# A nanobody against a metal ABC transporter ATPase

## The starting design and how it sat

Our target was a metal ABC transporter ATPase from an unclassified Paraburkholderia, possibly just one domain of it.

Target sequence: MQIVYLGFAGTSQIEAEAASQLVRLERFSRSIAGCDLVIESVHAALPDHRANMPPGDARGRLFEARLDLIMRSGELVPIKRCVDANAQAAIQAAFNSAEEQLACNPVRSRS

Starting nanobody: QVQLQESGGGLVQPGGSLRLSCAASGTTVRYNAMGWYRQAPGKERELVASISSSGYTNYAESVEGRFTISRDNVKNTLYLQMNSLKPEDTAMYYCRDNYYDSWGQGTQVTVSS

Structure prediction before any mutation:
Amino acid sequence: MQIVYLGFAGTSQIEAEAASQLVRLERFSRSIAGCDLVIESVHAALPDHRANMPPGDARGRLFEARLDLIMRSGELVPIKRCVDANAQAAIQAAFNSAEEQLACNPVRSRS
Amino acid sequence: QVQLQESGGGLVQPGGSLRLSCAASGTTVRYNAMGWYRQAPGKERELVASISSSGYTNYAESVEGRFTISRDNVKNTLYLQMNSLKPEDTAMYYCRDNYYDSWGQGTQVTVSS
């Protein structure tokens, strides 16, 4: 898994969280080959959050996690973007969404 | 509103080269998962090349080593450089923004002797 950081420096804690979350996708290994993660520091994406920031992110920062699933076919399946004041929480939310999407499986031909 | 416009297709001899362009509006190519697909007459649409949000690229086995996907963030354009073209590469080529699930109208590539 490749992680790209935009607007801030990544940490070993963020990388450890992403690696931990990747384990959740192992049961889908027949359909996915891997994933790529972009984490971006953003402001004003959710204006009300700036007034109520958690203590750990007092500078008004939010983090957007963009997770792309890499299918064994080579197809890229981007997950709905997740935003949180805590970067690790944004990552966790993105992997929650990925797991839910894979469990509902578009291969079922839902339209 | 996302709009994708392909260009750069045409008629070329085997062994020739073409560069396809996909000009994007209403979206940013820099951070979106995007891809090039093709559909030959009587066949299903197939993935040719993809580029992830992080810049990771992937290619169909039939084109690996001959085709290169890239993007220009200033021009907001996705490219497909096609070298050593074969008659089997003849198809309508489509650009896709995978995040918005948006497709261009396509550009025809014809490789014939």
């Amino acid at each position: 898994m490749q992680i790209v950081y935009l607007g801030f420096a990544g940490t070993s804690q963020i990388e450890a969280e992403a690696a931990s979350q990747l384990v959740r996708l192992e049961r889908f290994s027949r359909s996915i080959a891997g994933c790529d993660l972009v984490i971006e520091s953003v402001h004003a994406a959710l204006p009300d959050h700036r007034a109520n920031m958690p203590p750990g992110d007092a500078r008004g920062r939010l983090f957007e996690a963009r997770l792309d699933l890499i299918m064994r076919s080579g197809e890229l399946v981007p997950i709905k973007r997740c935003v949180d004041a805590n970067a690790q929480a944004a990552i966790q939310a993105a992997f929650n969404s990925a797991e839910e999407q894979l469990a509902c499986n578009p291969v079922r031909s839902r339209s | 509103q996302v709009q994708l416009q392909e260009s750069g297709g045409g008629l070329v001899q085997p062994g020739g080269s073409l560069r396809l362009s996909c000009a994007a509006s209403g979206t940013t190519v820099r951070y979106n998962a995007m891809g090039w697909y093709r559909q030959a007459p009587g066949k299903e649409r197939e993935l040719v090349a993809s580029i992830s949000s992080s810049g990771y690229t992937n290619y169909a086995e039939s084109v690996e080593g001959r085709f290169t996907i890239s993007r220009d963030n200033v021009k907001n354009t996705l490219y497909l450089q096609m070298n050593s073209l074969k008659p089997e590469d003849t198809a309508m080529y489509y650009c896709r923004d995978n995040y918005y699930d948006s497709w261009g109208q396509g550009t025809q590539v014809t490789v014939s002797s």

Every structure and every change in binding was computed, and none was measured. Residues are numbered sequentially along each chain, without an antibody numbering scheme.

The nanobody sat mostly on the target's strands. In CDR1, Tyr31 and Ala33 rested on target Leu6 and Leu76, while Asn32 hydrogen-bonded to target Arg81. In CDR2, Ser50 contacted target Gly74 and Leu76, Ser52 and Ser54 hydrogen-bonded to target Asp36, Ser53 did the same to target Asp68, and Tyr56 lay against target Ile70.

From CDR3, Arg96 formed a salt bridge with target Glu75, while Asn98 and Tyr99 met target Pro78. Framework residues Tyr37 and Leu47 reached target Glu75 and Gly74. Each mutant was built on the running best and compared with it.

## Along the target's strands

Mutant S50Y had a far lower predicted affinity than the starting design. The binder's Ser50 had hydrogen-bonded to the backbone of target Gly74 and touched Leu76. With tyrosine there was no reliable pose, perhaps because the ring had too little room.

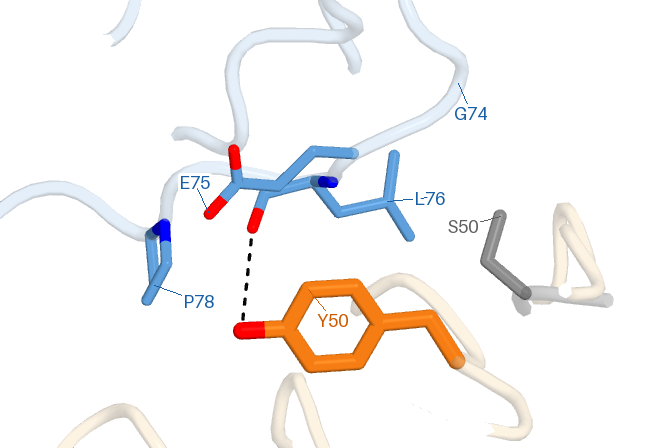
S50Y near target Gly74, Glu75 and Leu76, with the old side chain gray, the new one orange and target residues blue. In every panel, a dashed line is a polar contact in that particular model; the text follows the consensus of the predictions, so the two can differ.

When N98L was modeled, the complex was greatly destabilized. Asn98, in the binder's CDR3, had hydrogen-bonded to the backbone of target Leu76 and rested on Pro78. Leucine is similar in size, but its side chain cannot make that bond, which may be why no convincing pose emerged.

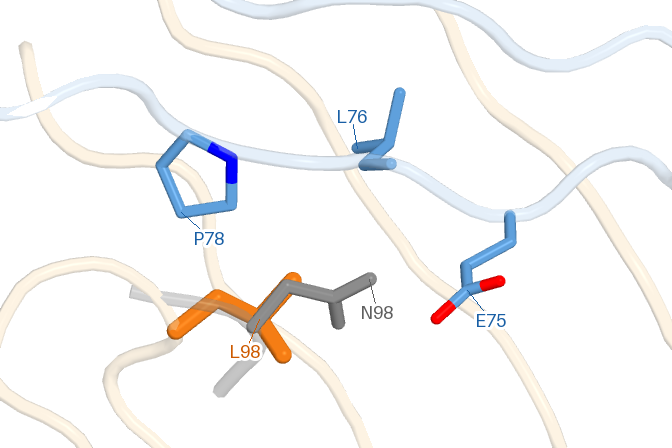
N98L beside target Glu75, Leu76 and Pro78.

For S54L, the predicted verdict on binding was severe impairment. The binder's Ser54 had fitted against target Gln2 and Asp36, hydrogen-bonding to the latter. The mutant could not be placed reliably, suggesting that a bulky, greasy group suited this polar corner poorly.

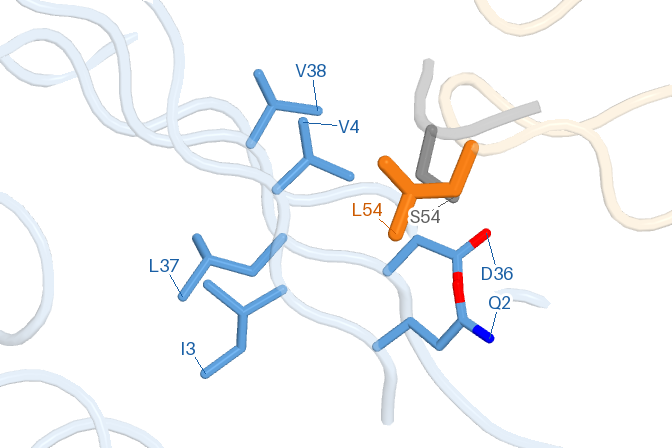
S54L near target Gln2, Val4, Asp36 and Val38.

In simulations of the complex, Y99H was predicted to bind much less favorably than the running best. The binder's Tyr99 had lain against target Pro78 and Arg81, both good partners for an aromatic face. Histidine's smaller, more polar ring was presumably a poor substitute, and the pose became uncertain.

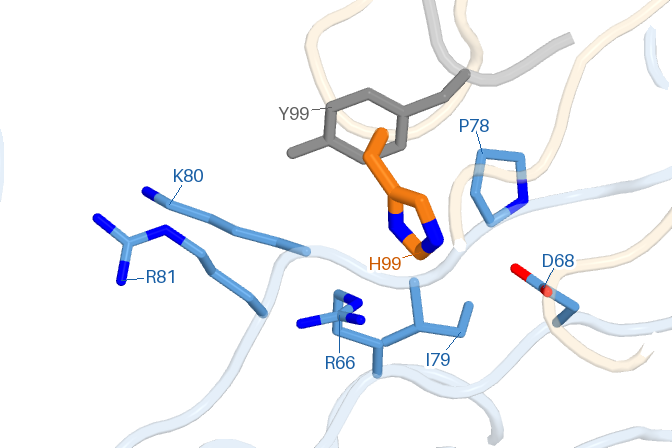
Y99H near target Pro78, Ile79 and Arg81.

Set against the running best, A33V was found inferior in predicted binding. The binder's Ala33 had touched target Leu76; valine also reached Asp68 and Pro78, and binder Asn58 gained a hydrogen bond to the backbone of target Gly74. But binder Tyr37, Leu47 and Ser52 lost their packing on target Glu75, Gly74 and Leu76, respectively. The branched side chain seemed to gain local contact by shifting its neighbors out of place.

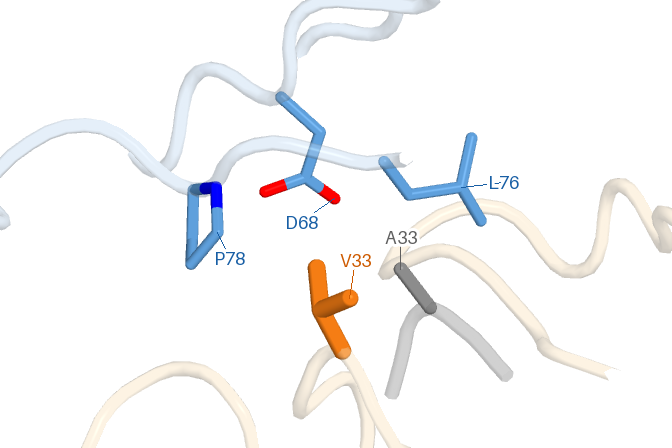
A33V with target Asp68, Leu76 and Pro78.

## The CDR2 loop and the target's aspartates

The double mutant S54T/Y99G had a much lower predicted affinity, and no dependable pose. Threonine added a methyl group where binder Ser54 had met target Gln2 and Asp36, while glycine removed the ring that had covered target Pro78 and Arg81. Either could have been responsible.

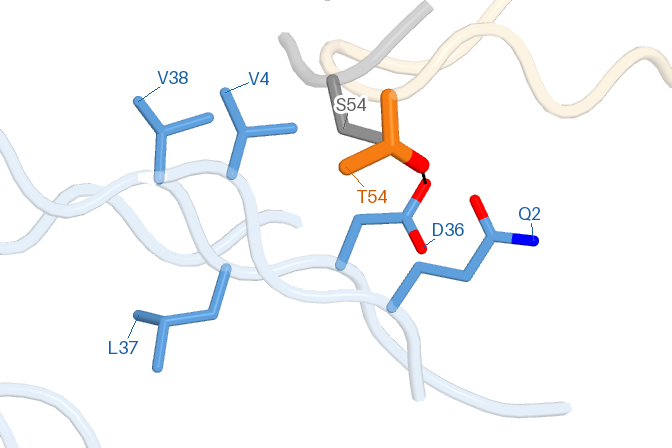
The S54T mutation near target Gln2, Val4 and Asp36.

When S54G was modeled, the complex was stabilized. The binder gave up serine's packing on target Gln2 and Asp36, but now hydrogen-bonded to Asp36 through the backbone of Gly54. Binder Tyr99 also gained a hydrogen bond to the backbone of target Arg81. Glycine's small size and flexibility probably let the loop itself settle against the target. This mutant became the running best.

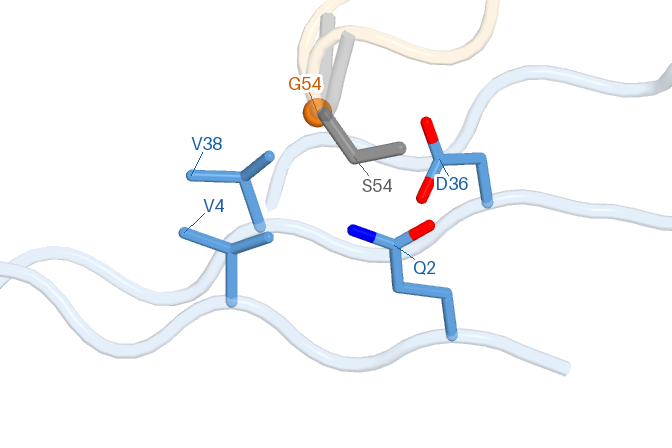
S54G beside target Gln2, Val4, Asp36 and Val38.

With G55A introduced next door, the predicted verdict was essentially no change. Glycine and alanine alike only grazed target Asp36, so the methyl group apparently had little to do. Binder Ser52 picked up contact with target Asp68, while binder Tyr99 lost its new hydrogen bond. We kept Gly55.

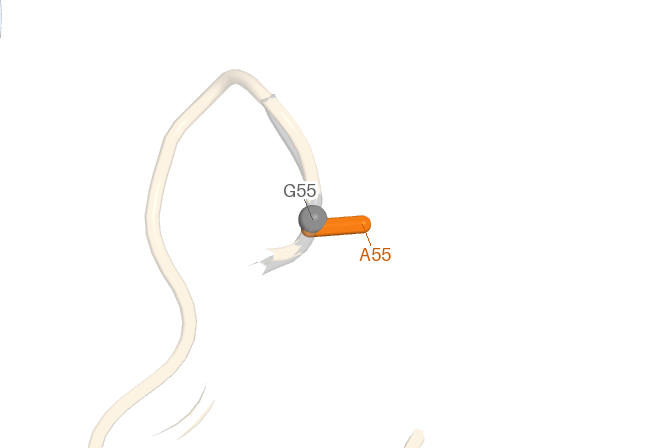
G55A, with no target residue close enough to be drawn.

In simulations, S52R was computed to bind far less favorably than the running best. The binder's Ser52 had hydrogen-bonded to target Asp36 and nestled against it and Leu76. Arginine might look attractive near an aspartate, but no trustworthy pose was found. Most likely it was too long for the space.

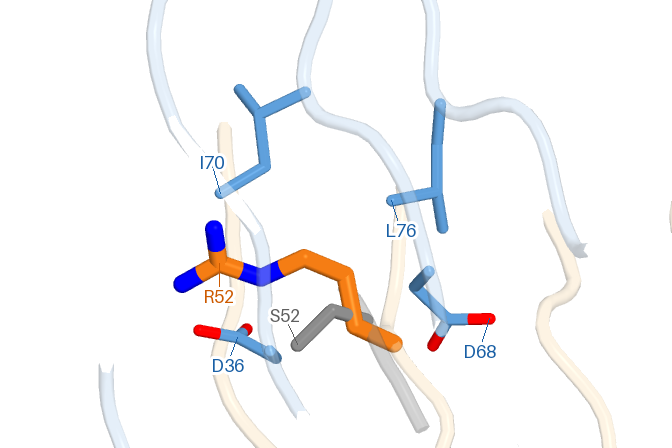
S52R among target Asp36, Asp68, Ile70 and Leu76.

Compared with the running best, S53A/G54T was greatly inferior in predicted binding and had no settled pose. Binder Ser53 had held target Asp68 through both backbone and side chain, and alanine lacked the hydroxyl. Threonine, meanwhile, added bulk where binder Gly54 approached target Asp36. The two effects could not be separated.

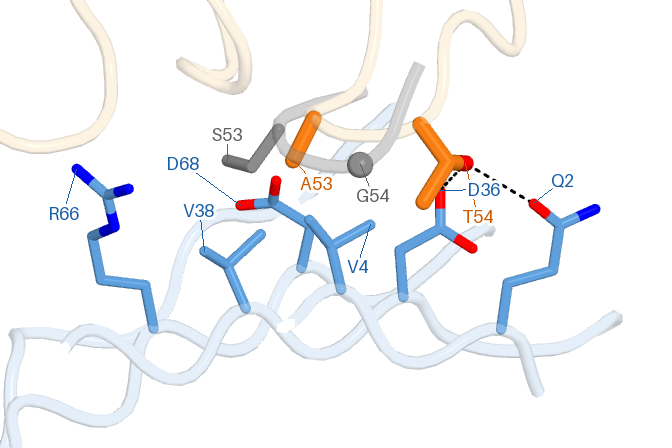
S53A/G54T near target Gln2, Asp36, Arg66 and Asp68.

Mutant G54S/N98I had a far lower predicted affinity, again without a reliable pose. It restored the binder's original serine beside target Asp36 and removed the amide that had bonded to the backbone of target Leu76. Since the starting design had docked with Ser54, isoleucine was the likelier cause, though it was never tried alone.

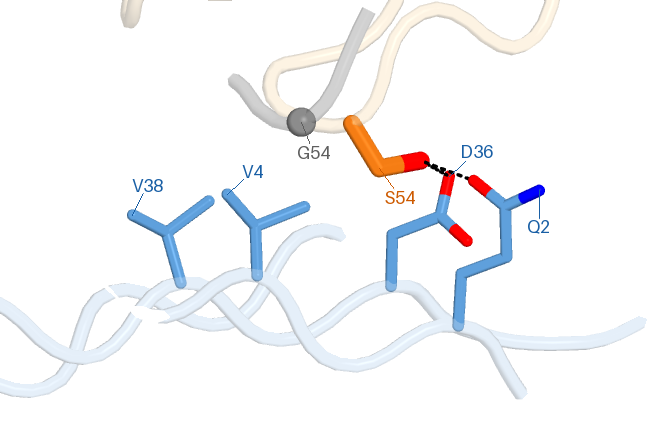
The G54S mutation near target Gln2, Val4 and Asp36.

## Between the target's Arg81 and Asp36

When Y99R was modeled, the complex was strongly destabilized. Like tyrosine, the binder's new arginine lay against target Pro78 and Arg81. It also touched Arg66, and it hydrogen-bonded to the backbone of Ile79 instead of that of Arg81. But it put a positive charge close to two target arginines, and repulsion probably outweighed those contacts. Binder Asn32 also lost its bond to target Arg81, and binder Ala33 lost contact with target Pro78.

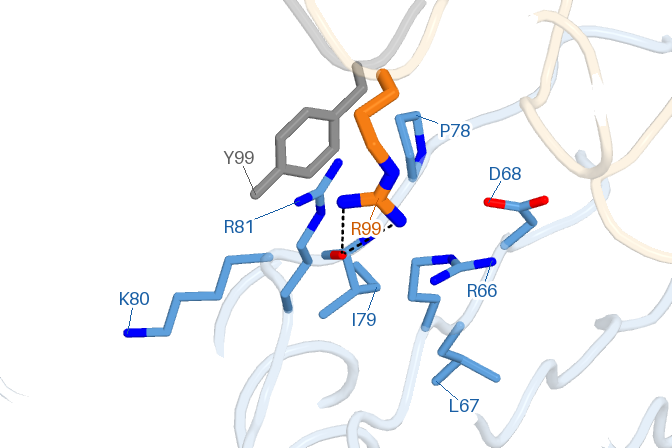
Y99R with target Arg66, Pro78, Ile79 and Arg81.

For S52T, the predicted verdict was improvement. The binder's threonine kept serine's hydrogen bond to target Asp36 and its packing on Asp36 and Leu76, and added contact with Asp68 and Ile70. The backbone of binder Gly54 gained a bond to target Gln2, although binder Tyr99 lost its bond to the backbone of target Arg81. One methyl group seemed to fill spare room while preserving the hydroxyl's role. The running best now carried S52T/S54G.

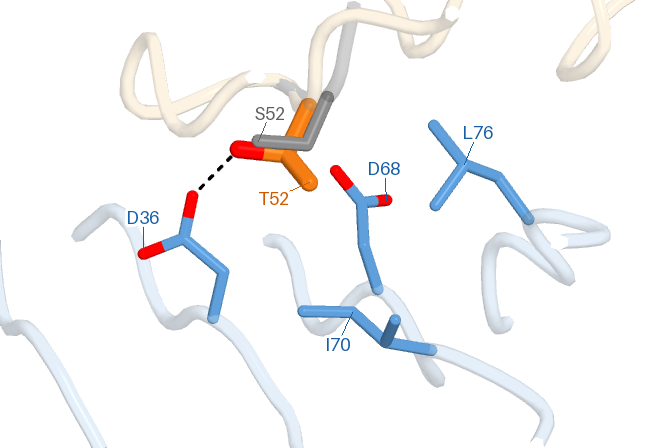
S52T among target Asp36, Asp68, Ile70 and Leu76.

In simulations, G54S/N98L was predicted to bind much less favorably and could not be placed with confidence. Serine replaced a binder glycine whose backbone now bonded to both target Gln2 and Asp36, and leucine removed the side-chain bond to the backbone of target Leu76. N98L had been damaging alone and serine had ranked below glycine, so both may have contributed.

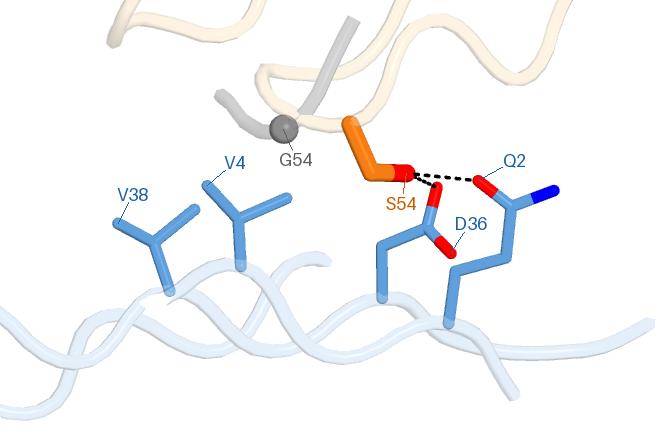
The G54S mutation beside target Gln2, Asp36 and Val38.

Set against the running best, Y99Q proved far inferior in predicted binding. The binder's glutamine still touched target Pro78 but lost tyrosine's contact with Arg81. It brought no charge, so avoiding repulsion was evidently not enough; the broad ring seemed to matter.

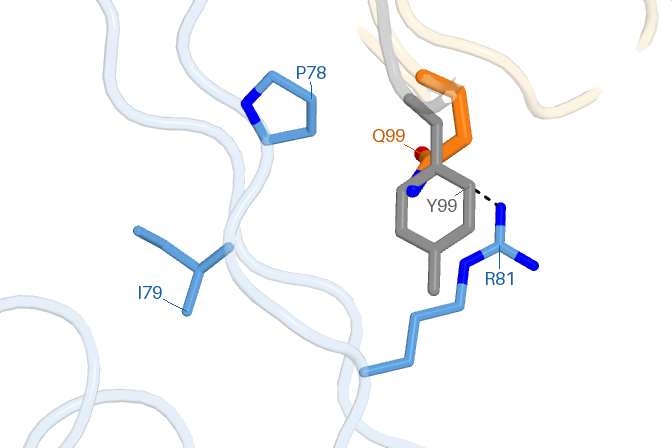
Y99Q near target Pro78, Ile79 and Arg81.

Mutant Y99H, now built on S52T/S54G, had a lower predicted affinity than the running best. This time there was a pose to inspect. The binder's histidine kept contact with target Arg81 but lost Pro78, the reverse of glutamine, and the backbone of binder Tyr31 gained a bond to target Arg66. Histidine was apparently too small to span both of tyrosine's partners.

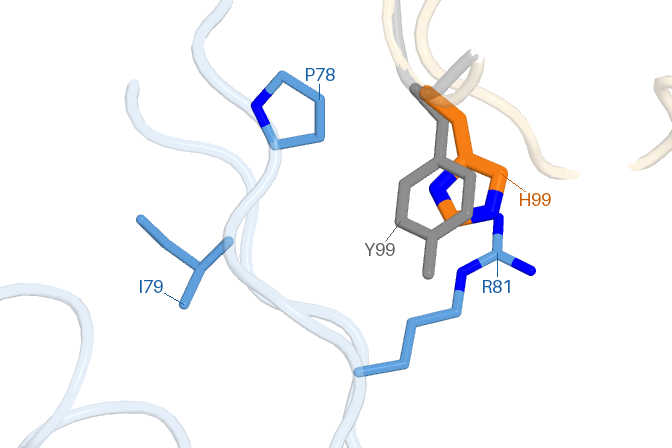
Y99H beside target Pro78, Ile79 and Arg81.

When G54A/Y99A was modeled, the complex was severely destabilized, leaving no credible pose. One alanine added a methyl group where the binder's backbone met target Gln2 and Asp36. The other removed the ring from target Pro78 and Arg81. Losing the ring might have sufficed, so this said little about Ala54 itself.

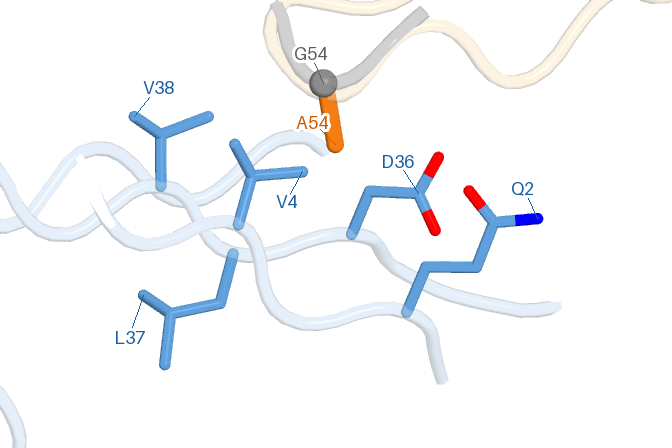
The G54A mutation near target Gln2, Val4 and Asp36.

## Around the target's Leu76 and Ile70

For S50E, the predicted verdict was major impairment, with no reliable pose. By now the binder's Ser50 simply rested on target Leu76. Glutamate would have brought a longer, charged group to that hydrophobic residue, near the like-charged target Glu75. Together with the tyrosine result, this suggested a site with room only for something small.

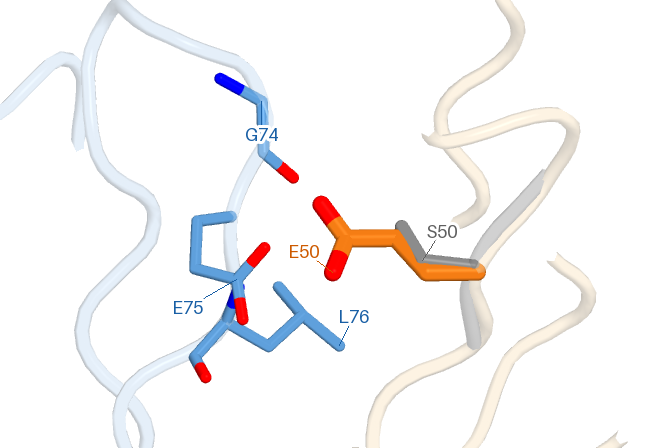
S50E laid onto the earlier design's pose, near target Gly74, Glu75 and Leu76.

In simulations, A33P/Y56L was predicted to bind more favorably than the running best, and both mutations were kept. The binder's Pro33 retained alanine's contacts with target Leu76 and Pro78 and added Asp68. Binder Leu56 packed against target Gln2 and Asp36, whereas tyrosine had lain on Ile70. The backbone of binder Tyr31 gained a bond to target Arg66, while binder Thr52 lost contact with target Asp68.

Proline reached the same target residues that valine had, but the framework contacts survived, perhaps because its ring was more compact. Neither mutation was tried alone, however, so we could not assign the credit.

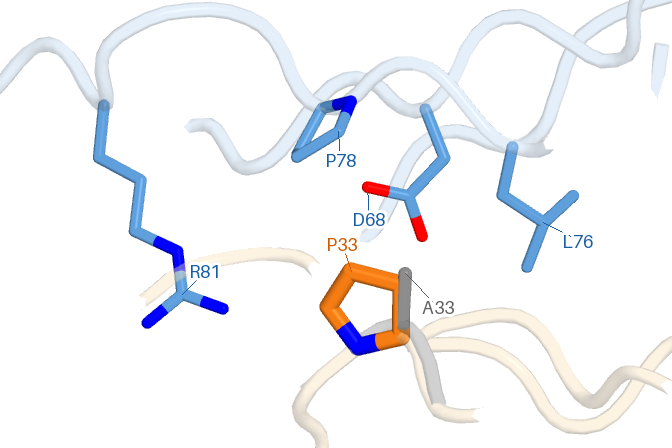
The A33P mutation with target Asp68, Leu76, Pro78 and Arg81.

## What the target wanted

The best design overall carried A33P/S52T/S54G/Y56L. It was predicted to bind far better than the starting nanobody, and its interface was modeled with confidence.

Final sequence: QVQLQESGGGLVQPGGSLRLSCAASGTTVRYNPMGWYRQAPGKERELVASITSGGLTNYAESVEGRFTISRDNVKNTLYLQMNSLKPEDTAMYYCRDNYYDSWGQGTQVTVSS

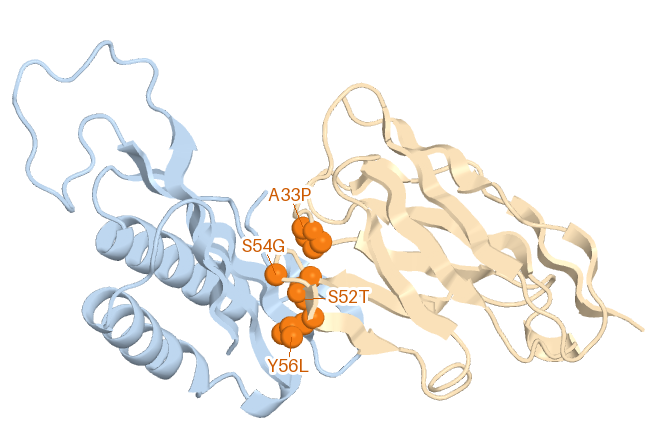
The whole final complex, with the target pale blue, the binder pale orange and the side chains that differ from the start as orange spheres.

The predictions favored a compact CDR2 against the target's Asp36 and Asp68. That meant a small residue at binder position 50, threonine's hydroxyl and methyl at 52, and glycine at 54 to bring the backbone close. Ser53 supplied hydrogen bonds to target Asp68, though its role was never isolated. Pro33 and Leu56 were favored as a pair, and binder position 55 tolerated alanine.

In CDR3, the predictions favored asparagine at 98, bonding to the backbone of target Leu76, and tyrosine at 99, spanning target Pro78 and Arg81. The final model also had salt bridges from binder Arg96 to target Glu75 and from binder Arg30 to target Glu40, neither tested by mutation.

The predictions argued against large side chains at binder positions 50, 52 and 54, valine at 33, an aliphatic residue at 98, and anything smaller or positively charged at 99. Extra contacts appeared to help only when they left the surrounding fit largely intact and kept like charges apart.